# Substitutions in a minibinder against a molybdopterin synthase sulfur carrier subunit

The starting design was a 76-residue, three-helix minibinder set against the molybdopterin synthase sulfur carrier subunit of Rhodopirellula sp. Every structure and outcome described here was computed, and nothing about binding was measured.

Target: MIIEVLLFAAARELTGREAVQVEVEVSTPRQHGTAGTDISASGEGESAGEESAACVRASCIRQALMQQCPELQPLLPSCRIAVDCEYVGPDARVRPGAEVALIPPVSGG

Starting design: NPNSLAAQRDRVRERFKRQFGVTKKEERLFNERFEKVAERIDEYLEELGSVEKAFEKAFPMMLRMLIDIQKELRAQ

This is the structural model for those sequences.
Amino acid sequence: MIIEVLLFAAARELTGREAVQVEVEVSTPRQHGTAGTDISASGEGESAGEESAACVRASCIRQALMQQCPELQPLLPSCRIAVDCEYVGPDARVRPGAEVALIPPVSGG
Amino acid sequence: NPNSLAAQRDRVRERFKRQFGVTKKEERLFNERFEKVAERIDEYLEELGSVEKAFEKAFPMMLRMLIDIQKELRAQ
């Protein structure tokens, strides 16, 4: 999955970009209990195509930024991630189309 | 008076401009939209008693304004 990450302040200066795109590995959410008749309640296990396919954790976005945008590496530990204009923790789920932003710390005077 | 609501509101606005690197091209539009929500910022300041807490509560609104401004400037 490709995620666009908006950049501001120092992050924009370090990269020369207003946004970067990172590839993040997607885990398909599945429910336990696909056993039984192989079909009914959970459907054939391979009917997983009906599930929402594209949520990633914010920590995965940070890791992808660290790996794919080396110019950001010194800044990233001090940055926070916002999704749809709200700060999120590392376990937050991020859907496709969400507005993801990398928020650097307030620069000292 | 550095503790007036107006001075505290100015500190909220200026902290946001610094943290997000609001550019000269963006600044006029940002200031204009900030004035439309100034009363709400003042309510946060009175309720929370802290520029830092008011900033955190107002942060989503200010970031939405900046992102919208950037989109508008790119569309010209």
């Amino acid at each position: 999955m490709i995620i666009e990450v908006l950049l501001f302040a120092a992050a924009r200066e370090l990269t020369g970009r207003e946004a970067v795109q990172v590839e993040v590995e997607v885990s398909t959410p599945r429910q336990h209990g696909t056993a039984g008749t192989d079909i009914s309640a959970s459907g054939e296990g391979e009917s997983a195509g009906e599930e929402s396919a594209a949520c990633v954790r914010a920590s995965c976005i940070r890791q992808a930024l660290m790996q794919q945008c080396p110019e950001l590496q010194p800044l990233l530990p001090s940055c926070r991630i916002a999704v749809d204009c709200e700060y999120v923790g590392p376990d937050a789920r991020v859907r496709p189309g969400a507005e993801v932003a990398l928020i650097p710390p307030v620069s000292g005077g | 008076n550095p503790n007036s609501l107006a001075a505290q509101r100015d500190r909220v606005r200026e902290r946001f401009k610094r943290q997000f690197g609001v550019t000269k091209k963006e600044e006029r539009l940002f200031n204009e939209r900030f004035e439309k929500v100034a009363e709400r910022i003042d309510e946060y300041l009175e309720e929370l008693g802290s520029v830092e807490k008011a900033f955190e509560k107002a942060f989503p609104m200010m970031l939405r304004m900046l992102i919208d401004i950037q989109k508008e400037l790119r569309a010209q």

Helix 3 of the binder made most of the contacts. Its Phe59, Pro60, Leu63, Leu66, Ile67 and Gln70 covered a patch formed by the target's Leu6, Phe8, Cys85, Glu86 and Tyr87, while its Arg64 and Lys71 formed salt bridges with target Glu99. From helix 1, Gln19 hydrogen-bonded to the backbone of target Pro104, and Phe20 rested on target Phe8 and Ile103, with a backbone hydrogen bond to Ala9.

Each round was compared with the baseline, the best design up to that point.

## Round 1: lysine 25 to alanine

Changing lysine 25 to alanine left the ranking about level. Neither side chain made steady contact with the target from this helix 2 position, and the baseline kept lysine.

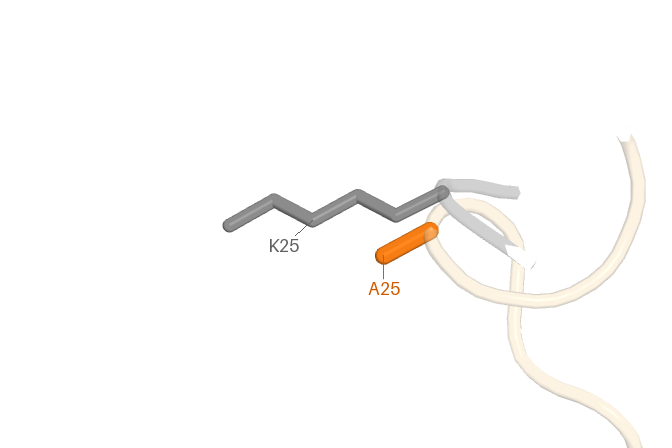
Lysine 25 to alanine, with no target residue near enough to draw; close-ups show the old side chain in gray, the new in orange and target residues in blue. Dashes in these pictures mark polar contacts in a single prediction; the text follows the consensus of the predictions, so the two can differ.

## Round 2: arginine 15 to methionine

With arginine 15 changed to methionine, the design ranked about the same. Neither residue engaged the target consistently from helix 1, so the charge seemed dispensable here. Arginine stayed.

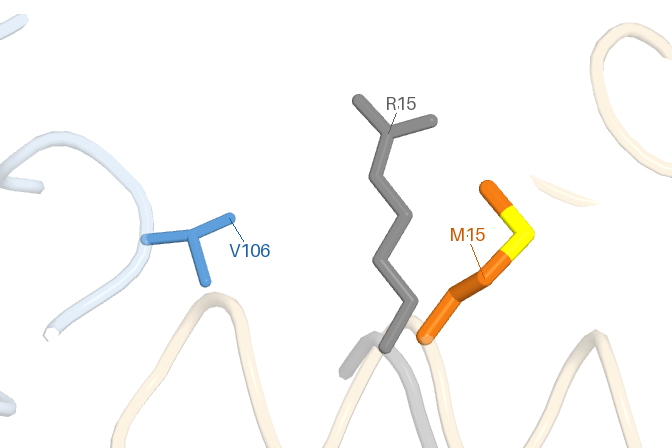
Arginine 15 to methionine, with target Val106.

## Round 3: arginine 64 to tryptophan

The substitution of arginine 64 to tryptophan ranked far lower and was dropped. On helix 3, arginine had lain against target Cys85 and paired with Glu99. With tryptophan, the binder could not be placed reliably, perhaps because a rigid, neutral ring could supply neither the reach nor the charge.

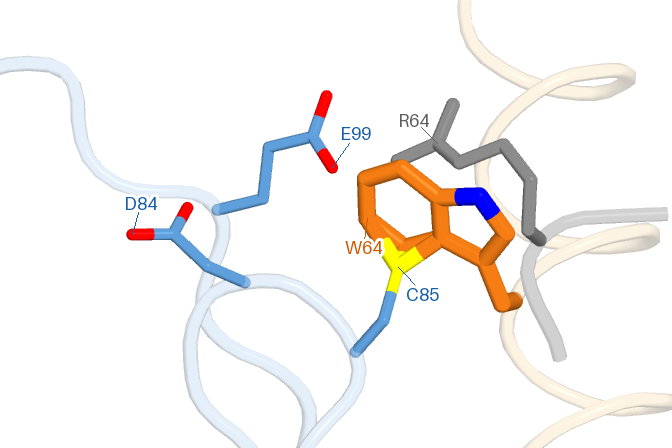
Arginine 64 to tryptophan, with target Asp84, Cys85 and Glu99.

## Round 4: phenylalanine 55 to histidine

Phenylalanine 55 to histidine ranked higher and became the baseline. Neither ring made steady target contact from helix 3, and binder Phe20 lost its packing against target Phe8 and Ile103. The contacts did not explain the gain.

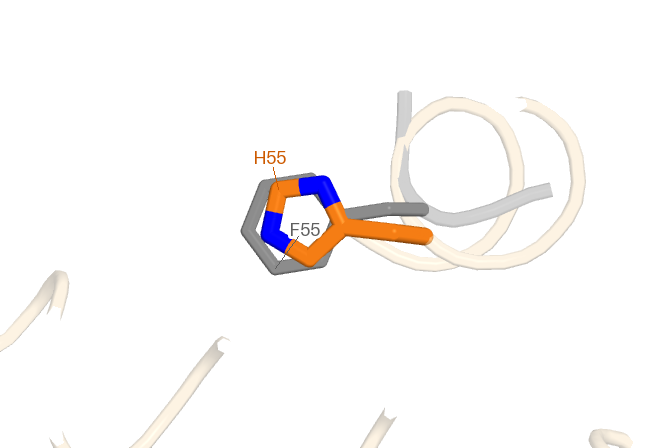
Phenylalanine 55 to histidine, with no target residue close enough to show.

## Round 5: asparagine 1 to glycine

Changing asparagine 1 to glycine also ranked higher, and Gly1 joined His55 in the baseline. The binder's first residue had no lasting target contact in either form, leaving the cause unclear.

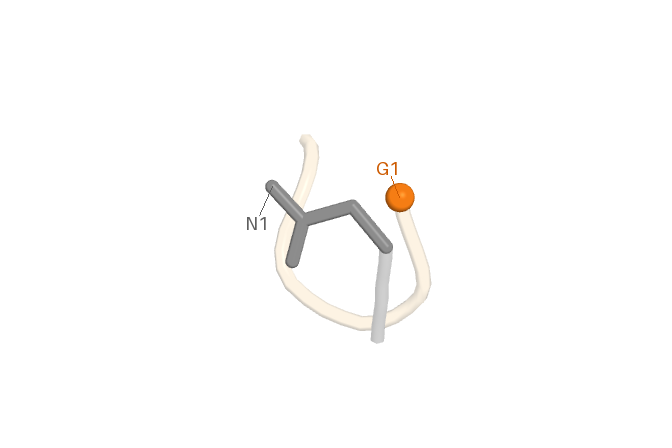
Asparagine 1 to glycine, with no target residue within drawing range.

## Round 6: proline 60 to isoleucine

Proline 60 to isoleucine ranked far lower, so proline remained. Isoleucine packed against target Cys85, which proline had only grazed, but binder Phe59 lost target Tyr87 and Ile103, and binder Gly21 lost its backbone hydrogen bond to target Arg12. Proline's compact ring may have shaped helix 3 to suit this surface.

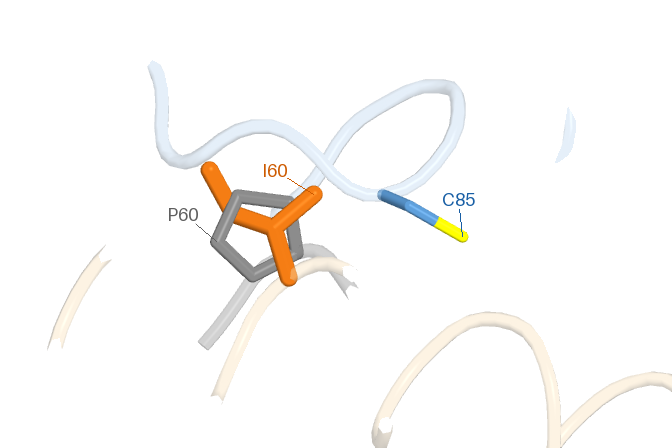
Proline 60 to isoleucine, with target Cys85.

## Round 7: leucine 63 to phenylalanine

The design carrying leucine 63 to phenylalanine ranked far lower and was set aside. The ring kept leucine's contacts with target Phe8, Cys85 and Ile103 and added Ala82 and Ala101. However, binder Phe59 lost target Ile103, and binder Gly21 lost its bond to target Arg12. The extra bulk in the middle of the interface probably disturbed the fit.

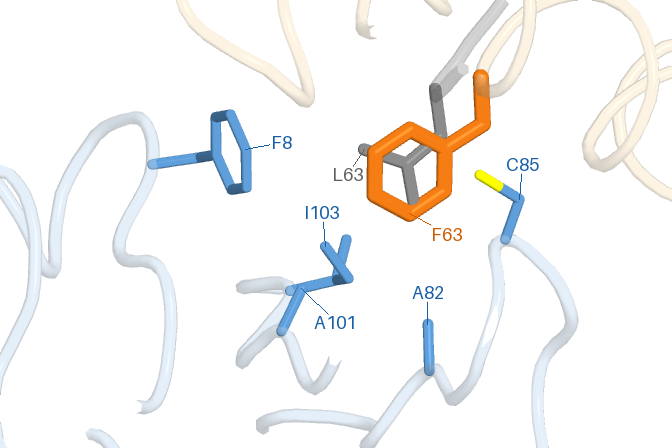
Leucine 63 to phenylalanine, with target Phe8, Ala82, Cys85, Ala101 and Ile103.

## Round 8: arginine 74 to leucine

Arginine 74 to leucine ranked far lower and was not kept. Near the end of helix 3, arginine had only brushed target Glu4, Leu6 and Glu18, and leucine made no steady contact. Even a loosely held positive charge may have helped beside these glutamates.

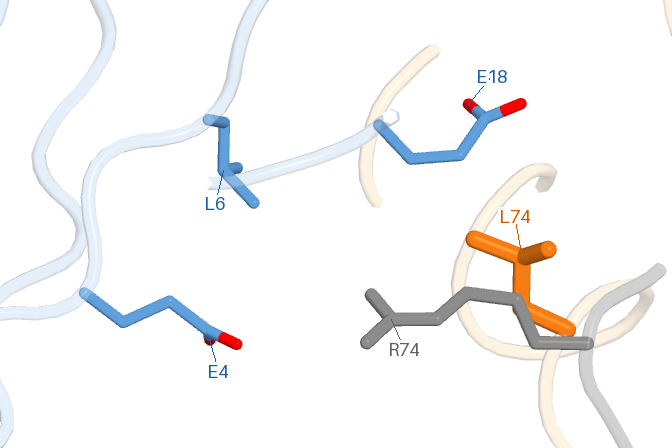
Arginine 74 to leucine, with target Glu4, Leu6 and Glu18.

## Round 9: phenylalanine 59 to leucine

Changing phenylalanine 59 to leucine barely moved the ranking, and the baseline stood. The smaller side chain held on to target Tyr87 but gave up Ala82 and Ile103, while binder Gln19 regained its hydrogen bond to target Pro104. An aromatic ring appeared optional here.

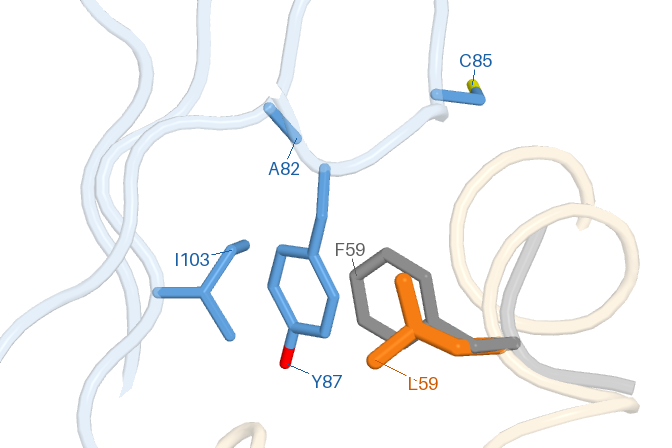
Phenylalanine 59 to leucine, with target Ala82, Cys85, Tyr87 and Ile103.

## Round 10: arginine 74 to glutamine

With arginine 74 changed to glutamine, the design ranked lower, so arginine stayed. Glutamine hydrogen-bonded to target Glu18, but, as with leucine, binder Gly21 lost target Arg12 and binder Leu63 lost target Ile103. The milder drop suggested that a polar group could partly stand in for the charge.

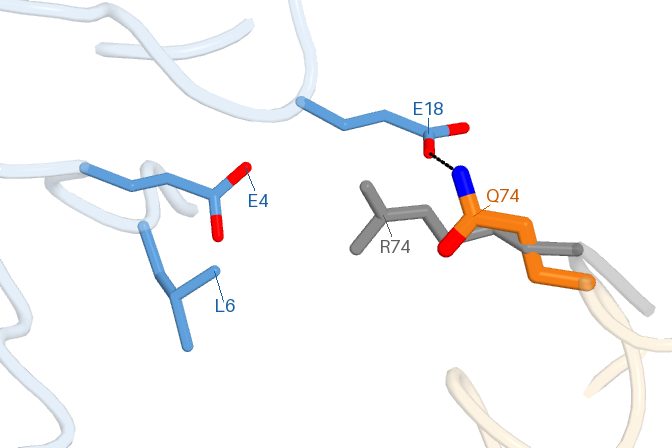
Arginine 74 to glutamine, with target Glu4, Leu6 and Glu18.

## Round 11: histidine 55 to phenylalanine

The reversal of histidine 55 to phenylalanine ranked lower, and histidine was retained. Histidine had just skimmed target Val106, whereas phenylalanine made no steady contact. Binder Phe59 and Leu63 both lost target Ile103, although binder Phe20 regained it. The preference matched round 4 and was probably indirect.

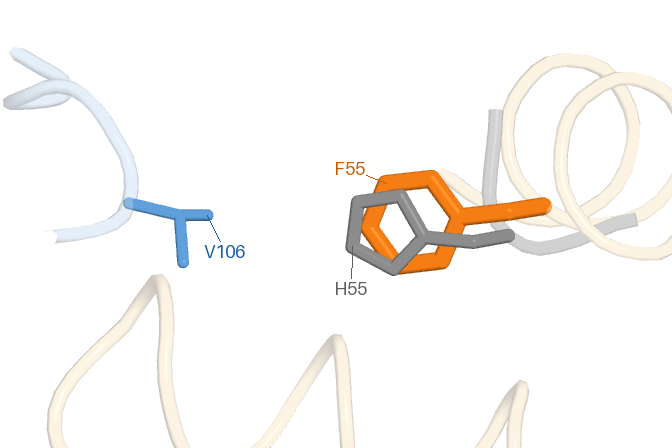
Histidine 55 to phenylalanine, with target Val106.

## Round 12: leucine 66 to isoleucine

Leucine 66 to isoleucine ranked far higher and entered the baseline. Both isomers packed against target Phe8, but binder Phe20 now did so too, and binder Arg74 formed a salt bridge with target Glu18. Branching closer to the backbone may have let helices 1 and 3 settle more snugly around that ring.

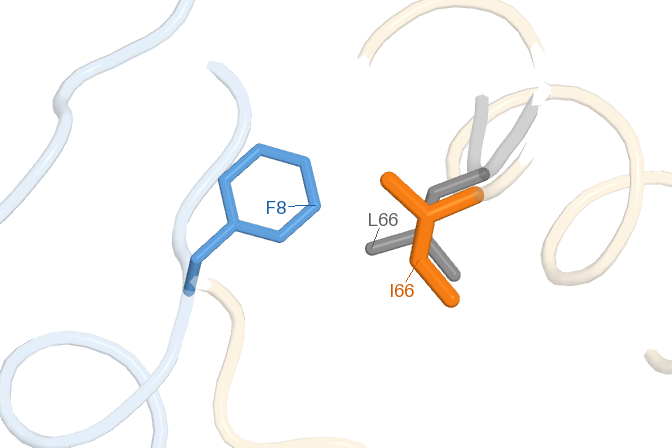
Leucine 66 to isoleucine, with target Phe8.

## Round 13: isoleucine 67 to glutamate

The substitution of isoleucine 67 to glutamate ranked far lower and was discarded. Isoleucine had rested against target Leu6 and Glu99. Glutamate still reached Leu6 but brought a negative charge close to Glu99, so repulsion and partial burial of that charge were the likely costs.

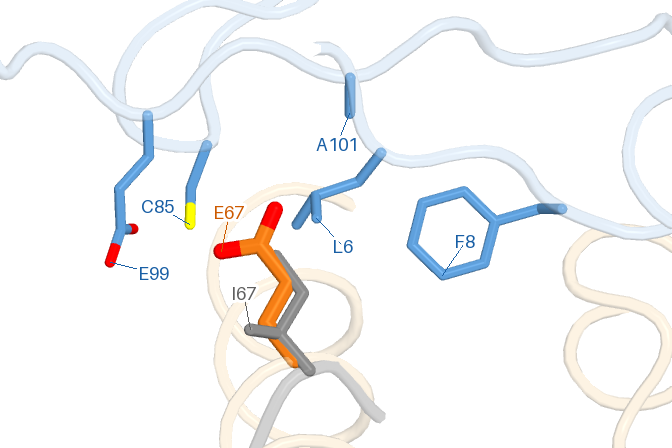
Isoleucine 67 to glutamate, with target Leu6, Phe8, Cys85, Glu99 and Ala101.

## Round 14: leucine 63 to isoleucine

Leucine 63 to isoleucine ranked about level with the baseline, which kept leucine. Isoleucine retained target Cys85 but lost Phe8 and Ile103, while binder Glu56 came to lie against target Tyr87. Taken with round 7, this suggested that size mattered more here than the number of neighbors touched.

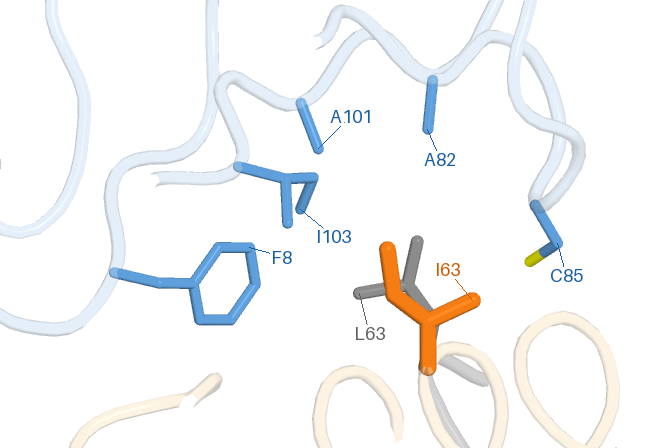
Leucine 63 to isoleucine, with target Phe8, Ala82, Cys85, Ala101 and Ile103.

## Round 15: phenylalanine 20 to lysine

Changing phenylalanine 20 to lysine ranked far lower, and phenylalanine stayed. Its ring had packed against target Phe8 while its backbone hydrogen-bonded to target Ala9 and Arg12. Lysine left the binding arrangement uncertain, plausibly because a flexible, charged chain could not anchor helix 1 on a hydrophobic surface.

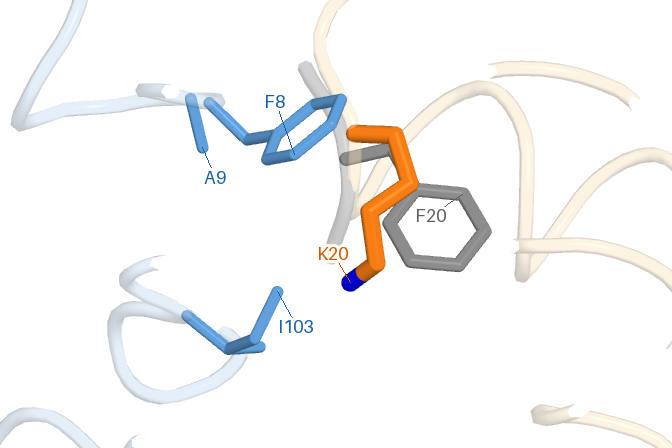
Phenylalanine 20 to lysine, with target Phe8, Ala9 and Ile103.

## Round 16: glutamine 19 to tyrosine

Glutamine 19 to tyrosine ranked far lower and was not adopted. Both residues packed against target Ile103 and Val106, but only glutamine hydrogen-bonded to target Tyr87. Binder Arg15 also lost target Val106, and binder Leu63 lost target Ile103. The missing bond and the bulkier ring may both have contributed.

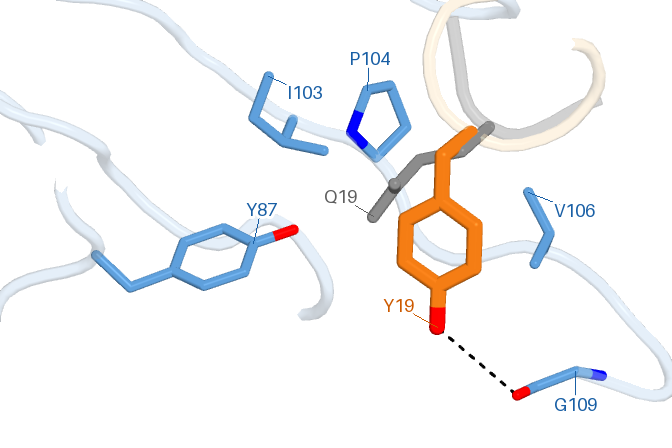
Glutamine 19 to tyrosine, with target Tyr87, Ile103, Pro104, Val106 and Gly109.

## The resulting design

The best design came from round 12 and carried Gly1, His55 and Ile66. It ranked far higher than the start, and its interface was predicted with confidence.

Final design: GPNSLAAQRDRVRERFKRQFGVTKKEERLFNERFEKVAERIDEYLEELGSVEKAHEKAFPMMLRMIIDIQKELRAQ

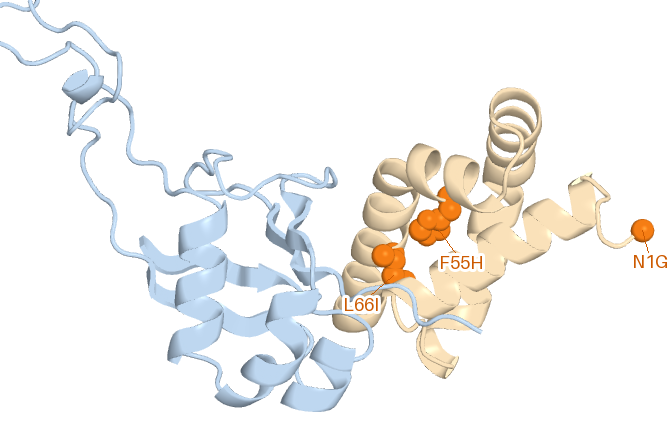
The final complex, with the target in pale blue, the binder in pale orange and side chains that differ from the start as orange spheres.

## What this target wanted from a binder

The predictions favored closely fitted hydrophobic side chains over the target's Phe8, Cys85, Tyr87 and Ile103. In the binder, that meant phenylalanine at 20, isoleucine at 66, leucine or isoleucine at 63, and phenylalanine or leucine at 59, with isoleucine at 67 covering target Leu6.

Around this core, they favored complementary charges: binder Arg64 and Lys71 toward target Glu99, and binder Arg74 toward target Glu18. Binder Glu26 also paired with target Arg12, though neither Glu26 nor Lys71 was varied. Glutamine was preferred at 19, within hydrogen-bonding reach of target Tyr87, and proline at 60. Gly1 and His55 helped for reasons the contacts left open.

The changes to avoid, according to the predictions, were larger aromatic rings at 19, 63 or 64, a charge at 20 or 67, and loss of the positive charge at 74.